Biochemist: The target is the Glr2124 protein from Gloeobacter, with this sequence: MGKHADGGAMSELREQLQQMVDEAQWPDLTIHALNGRVIMVSRALKLVEVGEALVGDDTARFTVWLERGMLYKPTEAEIHERNRTAHRYEALIVRPFVLVHDHGLESAVL

The starting minibinder is: MTPEEARRALERYAAMNAWYRRSGLDPGERPSAALRPEYDEELRALGFADEADYERDIDEFLDYLERKAAQ

Structure prediction before any mutation:
Amino acid sequence: MGKHADGGAMSELREQLQQMVDEAQWPDLTIHALNGRVIMVSRALKLVEVGEALVGDDTARFTVWLERGMLYKPTEAEIHERNRTAHRYEALIVRPFVLVHDHGLESAVL
Amino acid sequence: MTPEEARRALERYAAMNAWYRRSGLDPGERPSAALRPEYDEELRALGFADEADYERDIDEFLDYLERKAAQ
Repeated sequence: MGKHADGGAMSELREQLQQMVDEAQWPDLTIHALNGRVIMVSRALKLVEVGEALVGDDTARFTVWLERGMLYKPTEAEIHERNRTAHRYEALIVRPFVLVHDHGLESAVL
Repeated sequence: MTPEEARRALERYAAMNAWYRRSGLDPGERPSAALRPEYDEELRALGFADEADYERDIDEFLDYLERKAAQ
């Protein structure tokens, strides 16, 4: 039996990861994407869920998401196309990956 | 890389993130020079010859994801 669940550790991990989620512009992400480290994450998932699964050793959940196509690596063509669109992104760095949400063109920026 | 190999790769990546936490590093933080020997030792404990081997493993995993996305 473990010590008192450092359930604080899991809660702290989730809070830490949430605080690390940041707005991103695709040009800032391009270096990571060209180095092959970007994983695009389905809007059905929260970035912190994916990060928590990776950091918290819940690889079974991560694998299920991969098999369902909810996580994917953008192609080189996609990377270059995204440089030309004004999408809003959020990113979370969990080494060795950068997890990215595409929130679409719902920008009031014209 | 097979689905089983991808799961094992993820387990090793998770182990490195656990090492980051034990070492006081955020998941995105780069290890300092002072932590380099311990970082290298952890990689070896996980079965990587060195950081270059770890980086190749990551590349193979991401190639696997790319193939999955093309289906």

Structural biologist: Every verdict on binding comes from scoring a predicted interface, so structures and outcomes alike are computed, not measured.

Biochemist: What does the first step, p.Asp59Thr/p.Asp63Pro, do in the binder's third helix?

Structural biologist: Asp59 forms a salt bridge with target Arg37, while Asp63 has no regular partner. The variant scores far below the starting design and cannot be placed reliably on the target. Proline probably disrupts the helix, and threonine cannot keep the charge pair.

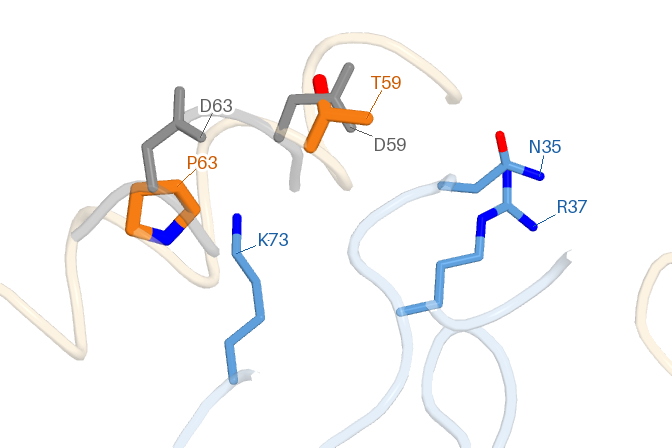
Substitutions p.Asp59Thr/p.Asp63Pro, with old side chains gray, new ones orange, and target Asn35, Arg37 and Lys73 blue. In every panel, a dashed line is a polar contact in that particular model; only those that persist from model to model count as bonds in the text.

Biochemist: How about p.Ala14Tyr/p.Asp26Tyr?

Structural biologist: Ala14, in helix 1, grazes target Leu54, Val55 and Asp57, and Asp26, in a loop, hydrogen-bonds to target Gln16. Predicted affinity decreases, and no dependable binding mode emerges. A ring may crowd position 14, or the lost hydrogen bond may matter.

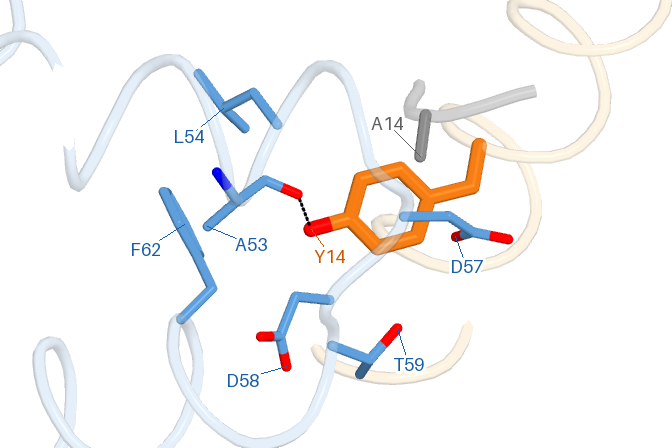
Substitution p.Ala14Tyr beside target Leu54, Asp57 and Phe62.

Biochemist: And p.Tyr54Ser/p.Leu62Val, both in helix 3?

Structural biologist: Tyr54 brushes target Pro96, while Leu62 rests against target Arg37, Lys73 and Phe97. The pair is predicted to be severely damaging. The new contacts are uncertain; both side chains shrink, so lost packing is plausible, but neither can be singled out.

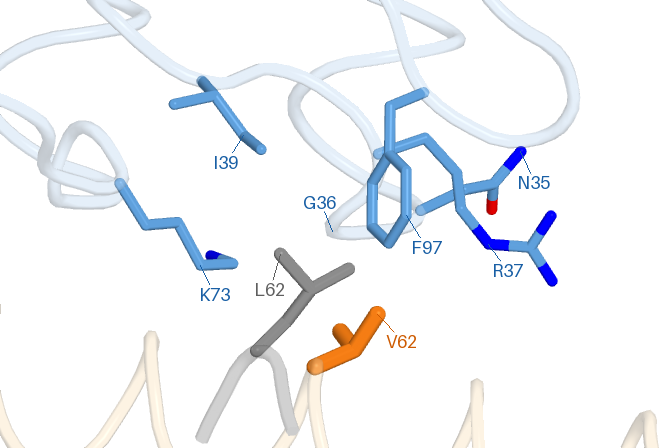
Substitution p.Leu62Val among target Arg37, Lys73 and Phe97.

Biochemist: What happens with p.Ala14Ile/p.Asn17Trp/p.Lys68Asn?

Structural biologist: Asn17, in helix 1, lies against target Val55 and hydrogen-bonds to the backbone of target Arg95. Ala14 and Lys68 make only glancing contacts, around target Val55 and Leu66 respectively. This step is predicted to destabilize the complex, leaving its geometry unclear. Added bulk may hold helix 1 away from the target.

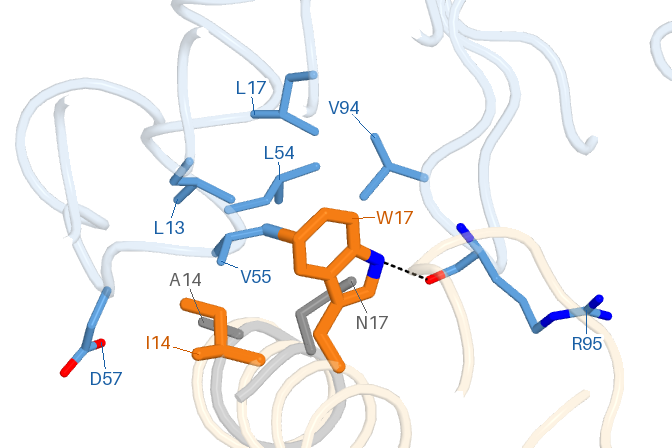
Substitutions p.Ala14Ile/p.Asn17Trp near target Leu54, Val55 and Arg95.

Biochemist: What of p.Leu62Gln/p.Ala69Val?

Structural biologist: Leu62 sits against target Arg37, Lys73 and Phe97, and Ala69, further along helix 3, against target Tyr72. Predicted affinity decreases sharply, with no trustworthy placement. A polar amide may suit the surface around Phe97 poorly, though the larger residue at 69 could contribute.

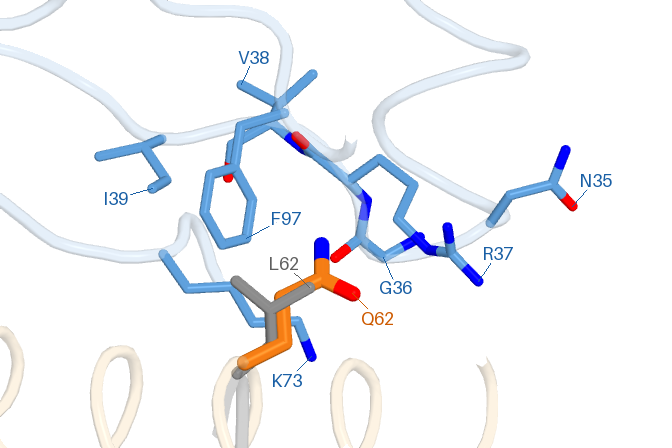
Substitution p.Leu62Gln, overlaid on the earlier pose, with target Arg37, Lys73 and Phe97.

Biochemist: How does p.Ala14Leu/p.Asp26Thr fare?

Structural biologist: It replaces the alanine skimming target Leu54, Val55 and Asp57, and the aspartate bonded to target Gln16. It scores below the incumbent, and its contacts are unresolved. Three larger residues at 14 have now appeared in poorer variants, which suggests limited room, although none comes alone.

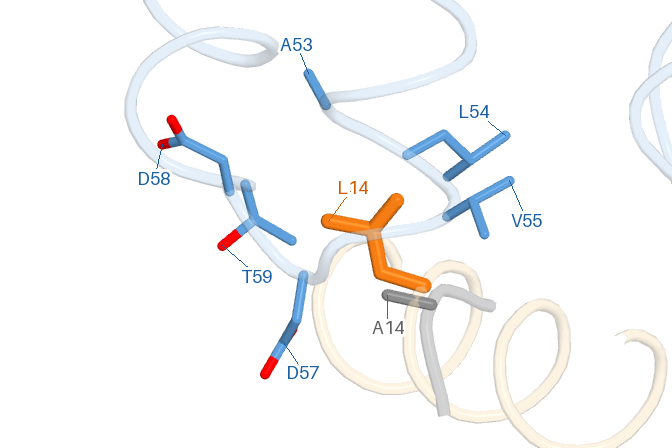
Substitution p.Ala14Leu, overlaid on the earlier pose, with target Leu54, Val55 and Asp57.

Biochemist: And p.Asp63Tyr/p.Leu65Gly?

Structural biologist: Asp63 has no consistent contact, but Leu65 nestles against target Ile39 and Leu66. This is predicted to be highly damaging, so the starting design remains the incumbent. No clear arrangement emerges; glycine presumably gives up that hydrophobic contact and loosens helix 3.

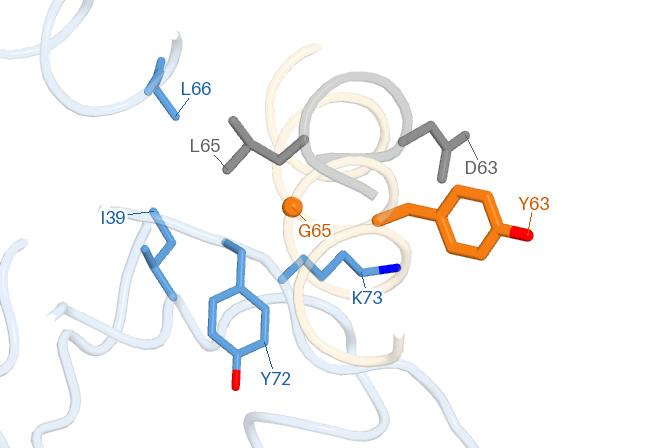
Substitutions p.Asp63Tyr/p.Leu65Gly, overlaid on the earlier pose, with target Ile39, Leu66 and Lys73.

Biochemist: What does p.Gly28Asp/p.Leu62Val do?

Structural biologist: Gly28, in the loop, only skims target Met20, Ile93 and Arg95, while Leu62 meets target Arg37, Lys73 and Phe97. Predicted affinity increases, and both substitutions are kept. Asp28 now presses against Ile93, Val62 trades Arg37 for target Gly36, and binder Ile58 gains contact with Phe97. The loop and helix may both seat better. Since this valine also accompanies p.Tyr54Ser, that earlier loss probably reflects the serine or the combination.

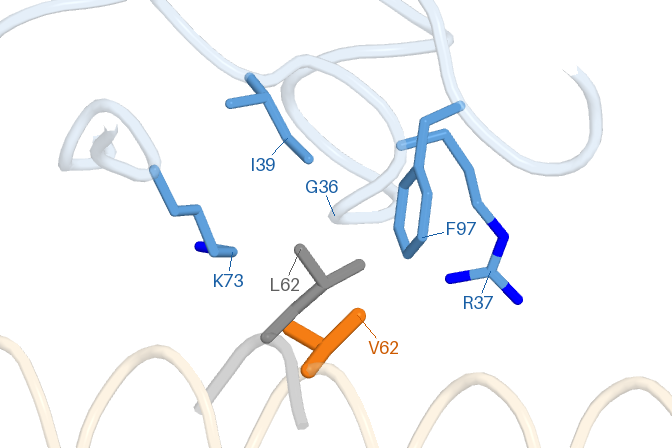
Substitution p.Leu62Val with target Gly36, Lys73 and Phe97.

Biochemist: What about p.Tyr13Ile/p.Asn17Ile in helix 1?

Structural biologist: Tyr13 covers target Pro96 and Phe97, and Asn17 hydrogen-bonds to the backbone of target Arg95. The variant scores above the incumbent and replaces it. Ile13 keeps both partners, while Ile17 contacts target Leu54, Val55, Val94 and Pro96. Binder Glu11, Ala14 and Arg21 gain contacts too, although binder Pro27 loses its backbone bond to Arg95 and its contact with target Ile93. Broader packing along the helix seems to outweigh those losses.

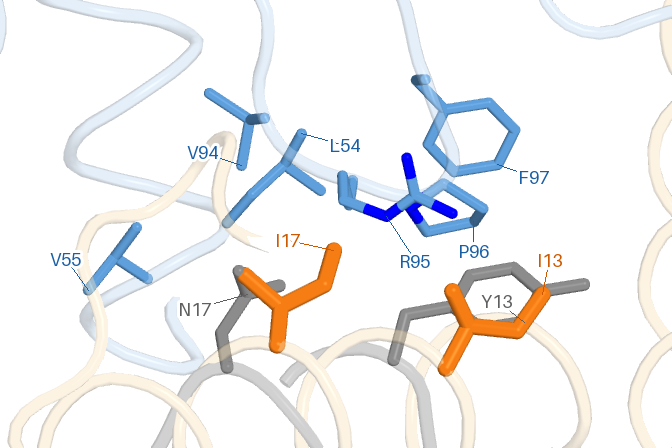
Substitutions p.Tyr13Ile/p.Asn17Ile, with the old binder overlaid on the new pose, near target Val55, Pro96 and Phe97.

Biochemist: How does p.Tyr20Arg/p.Asp26Ser/p.Val62Ile compare?

Structural biologist: Tyr20, in helix 1, leans on target Arg95, Asp26 bonds to target Gln16, and Val62 touches target Gly36, Lys73 and Phe97. The trio is predicted to be advantageous and is carried forward. Arg20 hydrogen-bonds to the Arg95 backbone, Ser26 hardly reaches Gln16, and Ile62 keeps valine's partners. The new bond or isoleucine's extra carbon may help, and the Gln16 bond appears dispensable here.

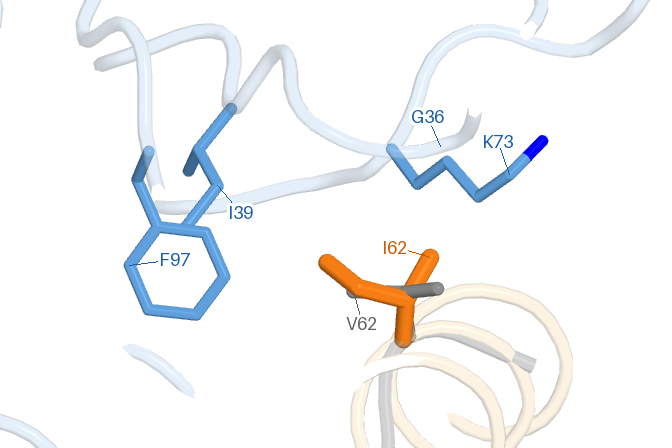
Substitution p.Val62Ile among target Gly36, Ile39, Lys73 and Phe97.

Biochemist: And p.Leu10Asp/p.Glu29Asp/p.Leu65Phe?

Structural biologist: Leu10, in helix 1, lies on target Thr59 and Phe62, Glu29 in the loop grazes target Arg95, and Leu65 meets target Ile39 and Leu66. This step is predicted to destabilize the complex greatly, and gives no reliable structure for it. A carboxylate against an aromatic face is probably costly, and phenylalanine may not fit leucine's space.

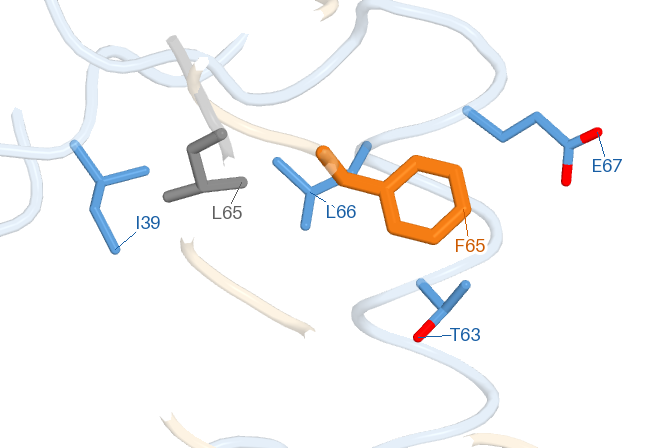
Substitution p.Leu65Phe beside target Ile39 and Leu66.

Biochemist: What follows from the charge reversals p.Glu29Arg/p.Lys68Glu?

Structural biologist: Glu29 sits at the fringe of target Arg95, and Lys68, in helix 3, now rests on target Leu66. The result scores far below the incumbent. Both new residues only brush those partners, though binder Ile17 gains target Phe97. Positive charge near Arg95 and weaker packing on Leu66 may hurt, but such modest contact changes hardly explain so large a drop.

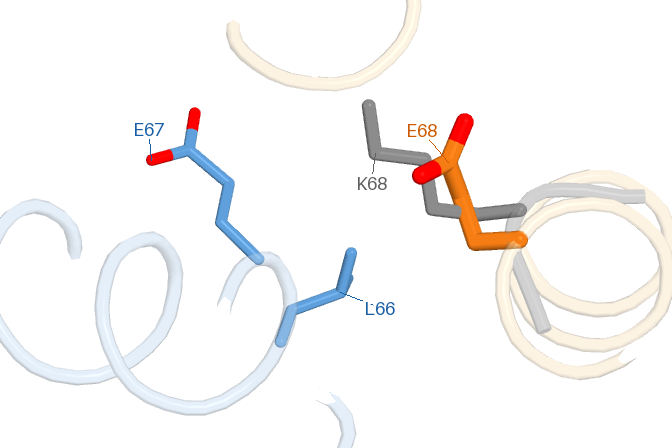
Substitution p.Lys68Glu near target Leu66 and Glu67.

Biochemist: What about p.Glu55Met/p.Ile58Val/p.Glu66Val, all in helix 3?

Structural biologist: Glu55 just reaches target Arg37, Ile58 contacts target Arg37, Pro96 and Phe97, and Glu66 forms a salt bridge with target Lys73. Predicted affinity decreases steeply. Met55 picks up Arg37 and Pro96, but Val58 loses Arg37. Val66 still touches Lys73, whose salt bridge passes to binder Asp63, and binder Arg20 loses its backbone bond. Thinner packing at 58, or valine's low helix propensity, could be responsible.

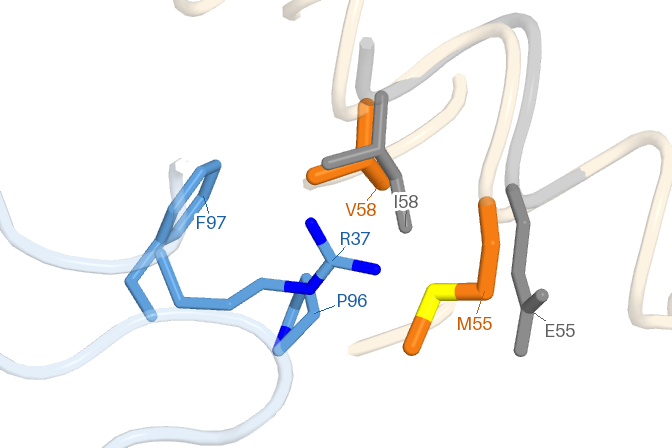
Substitutions p.Glu55Met/p.Ile58Val with target Arg37, Pro96 and Phe97.

Biochemist: How does p.Leu10Lys/p.Ile17Met/p.Lys68Arg fare?

Structural biologist: Leu10 covers target Thr59 and Phe62, Ile17 sits among target Leu54, Val55, Val94 and Pro96, and Lys68 touches target Leu66. The combination is predicted to be very damaging, with no settled binding mode. Both charges at position 10 now coincide with large losses, suggesting a hydrophobic requirement, though the accompanying substitutions cloud that reading.

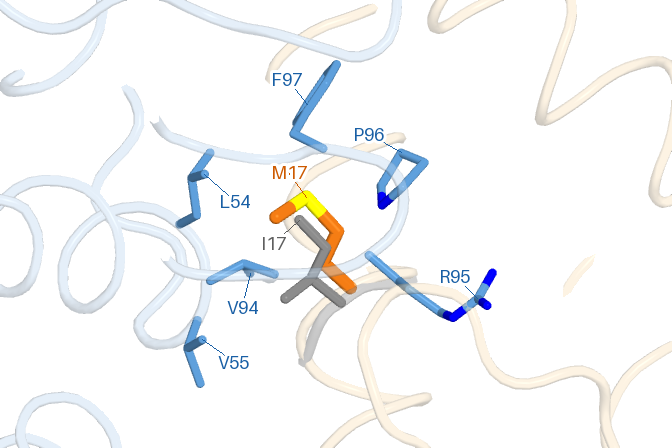
Substitution p.Ile17Met, overlaid on the earlier pose, with target Leu54, Val55, Val94 and Pro96.

Biochemist: And p.Ala18Tyr/p.Pro27Lys/p.Tyr54Trp?

Structural biologist: In the incumbent's loop, Pro27 tucks against target Leu17, Met20 and Val94, and again shares a backbone hydrogen bond with target Arg95. Ala18 and Tyr54 lightly touch target Val55 and Pro96 respectively. The variant scores far below the incumbent, and its position is uncertain. Lysine may forfeit proline's rigidity and nonpolar fit, or the enlarged side chains at 18 and 54 may clash.

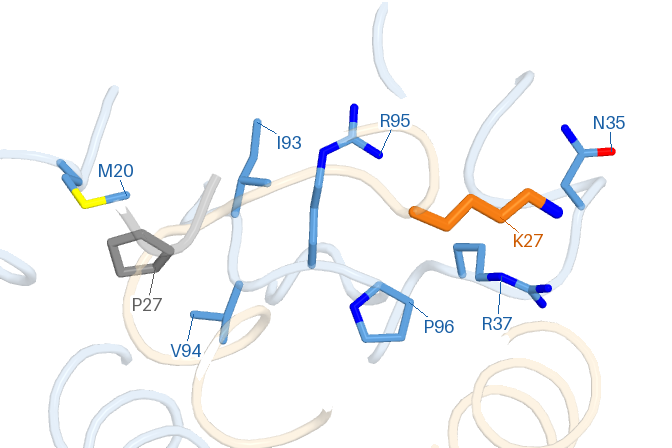
Substitution p.Pro27Lys, overlaid on the earlier pose, with target Met20, Val94 and Arg95.

Biochemist: What does p.Arg8Ala/p.Ile17Asn/p.Arg30Met do?

Structural biologist: Arg8, in helix 1, has no lasting contact. Ile17 occupies the nonpolar patch around target Val55, and Arg30, in the loop, lies against the similarly charged target Arg95. This step is predicted to stabilize the complex and gives the new incumbent. Ala8 stays clear of the target, while Asn17 touches Val55 and hydrogen-bonds to the backbones of target Leu54 and Arg95. Binder Arg20 swaps its own backbone bond for packing on Arg95. Met30 keeps the Arg95 contact without the charge, plausibly easing repulsion, so asparagine need not be better than isoleucine by itself.

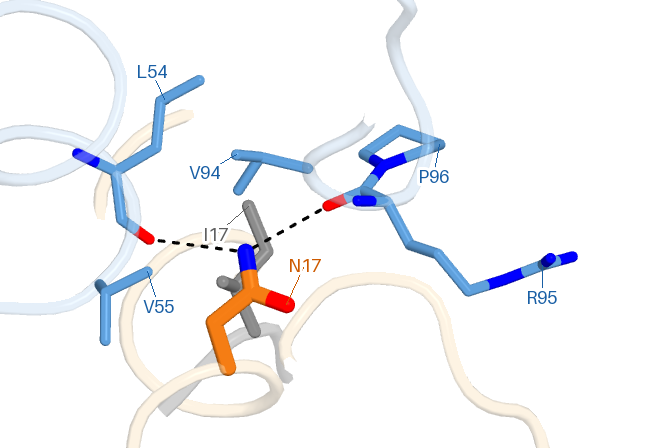
Substitution p.Ile17Asn beside target Leu54, Val55 and Arg95.

Biochemist: What happens with p.Asp59Ala/p.Ile62Leu?

Structural biologist: Asp59 by now only grazes target Arg37, and Ile62 fits against target Gly36, Lys73 and Phe97. Predicted affinity decreases greatly, so neither substitution is kept. Ala59 has no steady partner, and Leu62 contacts Arg37 instead of Gly36. Binder Glu66 gains a salt bridge to Lys73, but binder Leu65 loses Phe97 and binder Asn17 loses target Val55. A beta-branched residue at 62 may seat the helix better, though removing negative charge near Arg37 could also count.

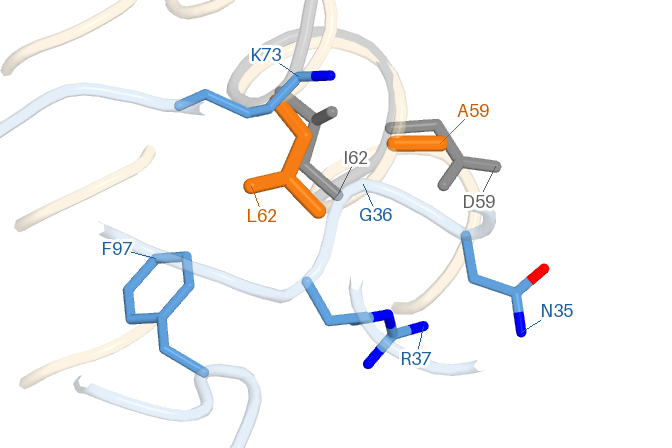
Substitutions p.Asp59Ala/p.Ile62Leu with target Gly36, Arg37, Lys73 and Phe97.

Biochemist: Which design is best overall?

Structural biologist: The one produced by p.Arg8Ala/p.Ile17Asn/p.Arg30Met, which scores far above the start. With position 17 back to asparagine, its net changes are p.Arg8Ala/p.Tyr13Ile/p.Tyr20Arg/p.Asp26Ser/p.Gly28Asp/p.Arg30Met/p.Leu62Ile.

Its sequence is: MTPEEARAALERIAAMNAWRRRSGLSPDEMPSAALRPEYDEELRALGFADEADYERDIDEFIDYLERKAAQ

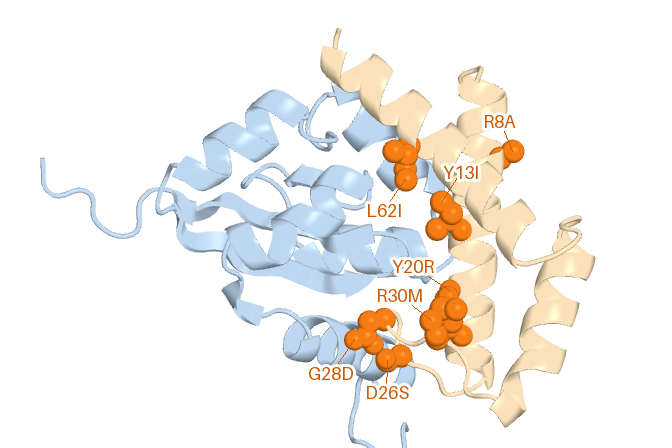
The whole final complex, with the target pale blue, the binder pale orange, and side chains that differ from the start as orange spheres.

Biochemist: So what does this target want from a binder?

Structural biologist: The predictions favor nonpolar packing from two helices and a loop, along with hydrogen bonds to the target's backbone. Substitutions always come in groups here, so individual preferences are inferences.

In helix 1, the favored arrangement has Leu10 on target Thr59 and Phe62, Ile13 on target Pro96, and a small residue at 14. Position 17 can take asparagine for backbone bonds or isoleucine for packing. In the loop, Pro27 fits target Leu17, Met20, Val55 and Val94, and Asp28 rests on target Met20 and Ile93. Target Arg95 bonds to Pro27 through its backbone and touches binder Arg20 and Met30.

In helix 3, hydrophobic Ile58, Phe61 and Leu65 together cover target Pro96, Phe97, Ile39 and Leu66, while isoleucine or valine at 62 reaches target Gly36, Lys73 and Phe97.

The predictions argue against charge at binder position 10, bulk at 14, replacing Pro27 or Leu65, and proline or glycine within helix 3. Positive charge at loop positions 29 and 30 also looks unfavorable, although arginine at 20 is accommodated beside the same target Arg95.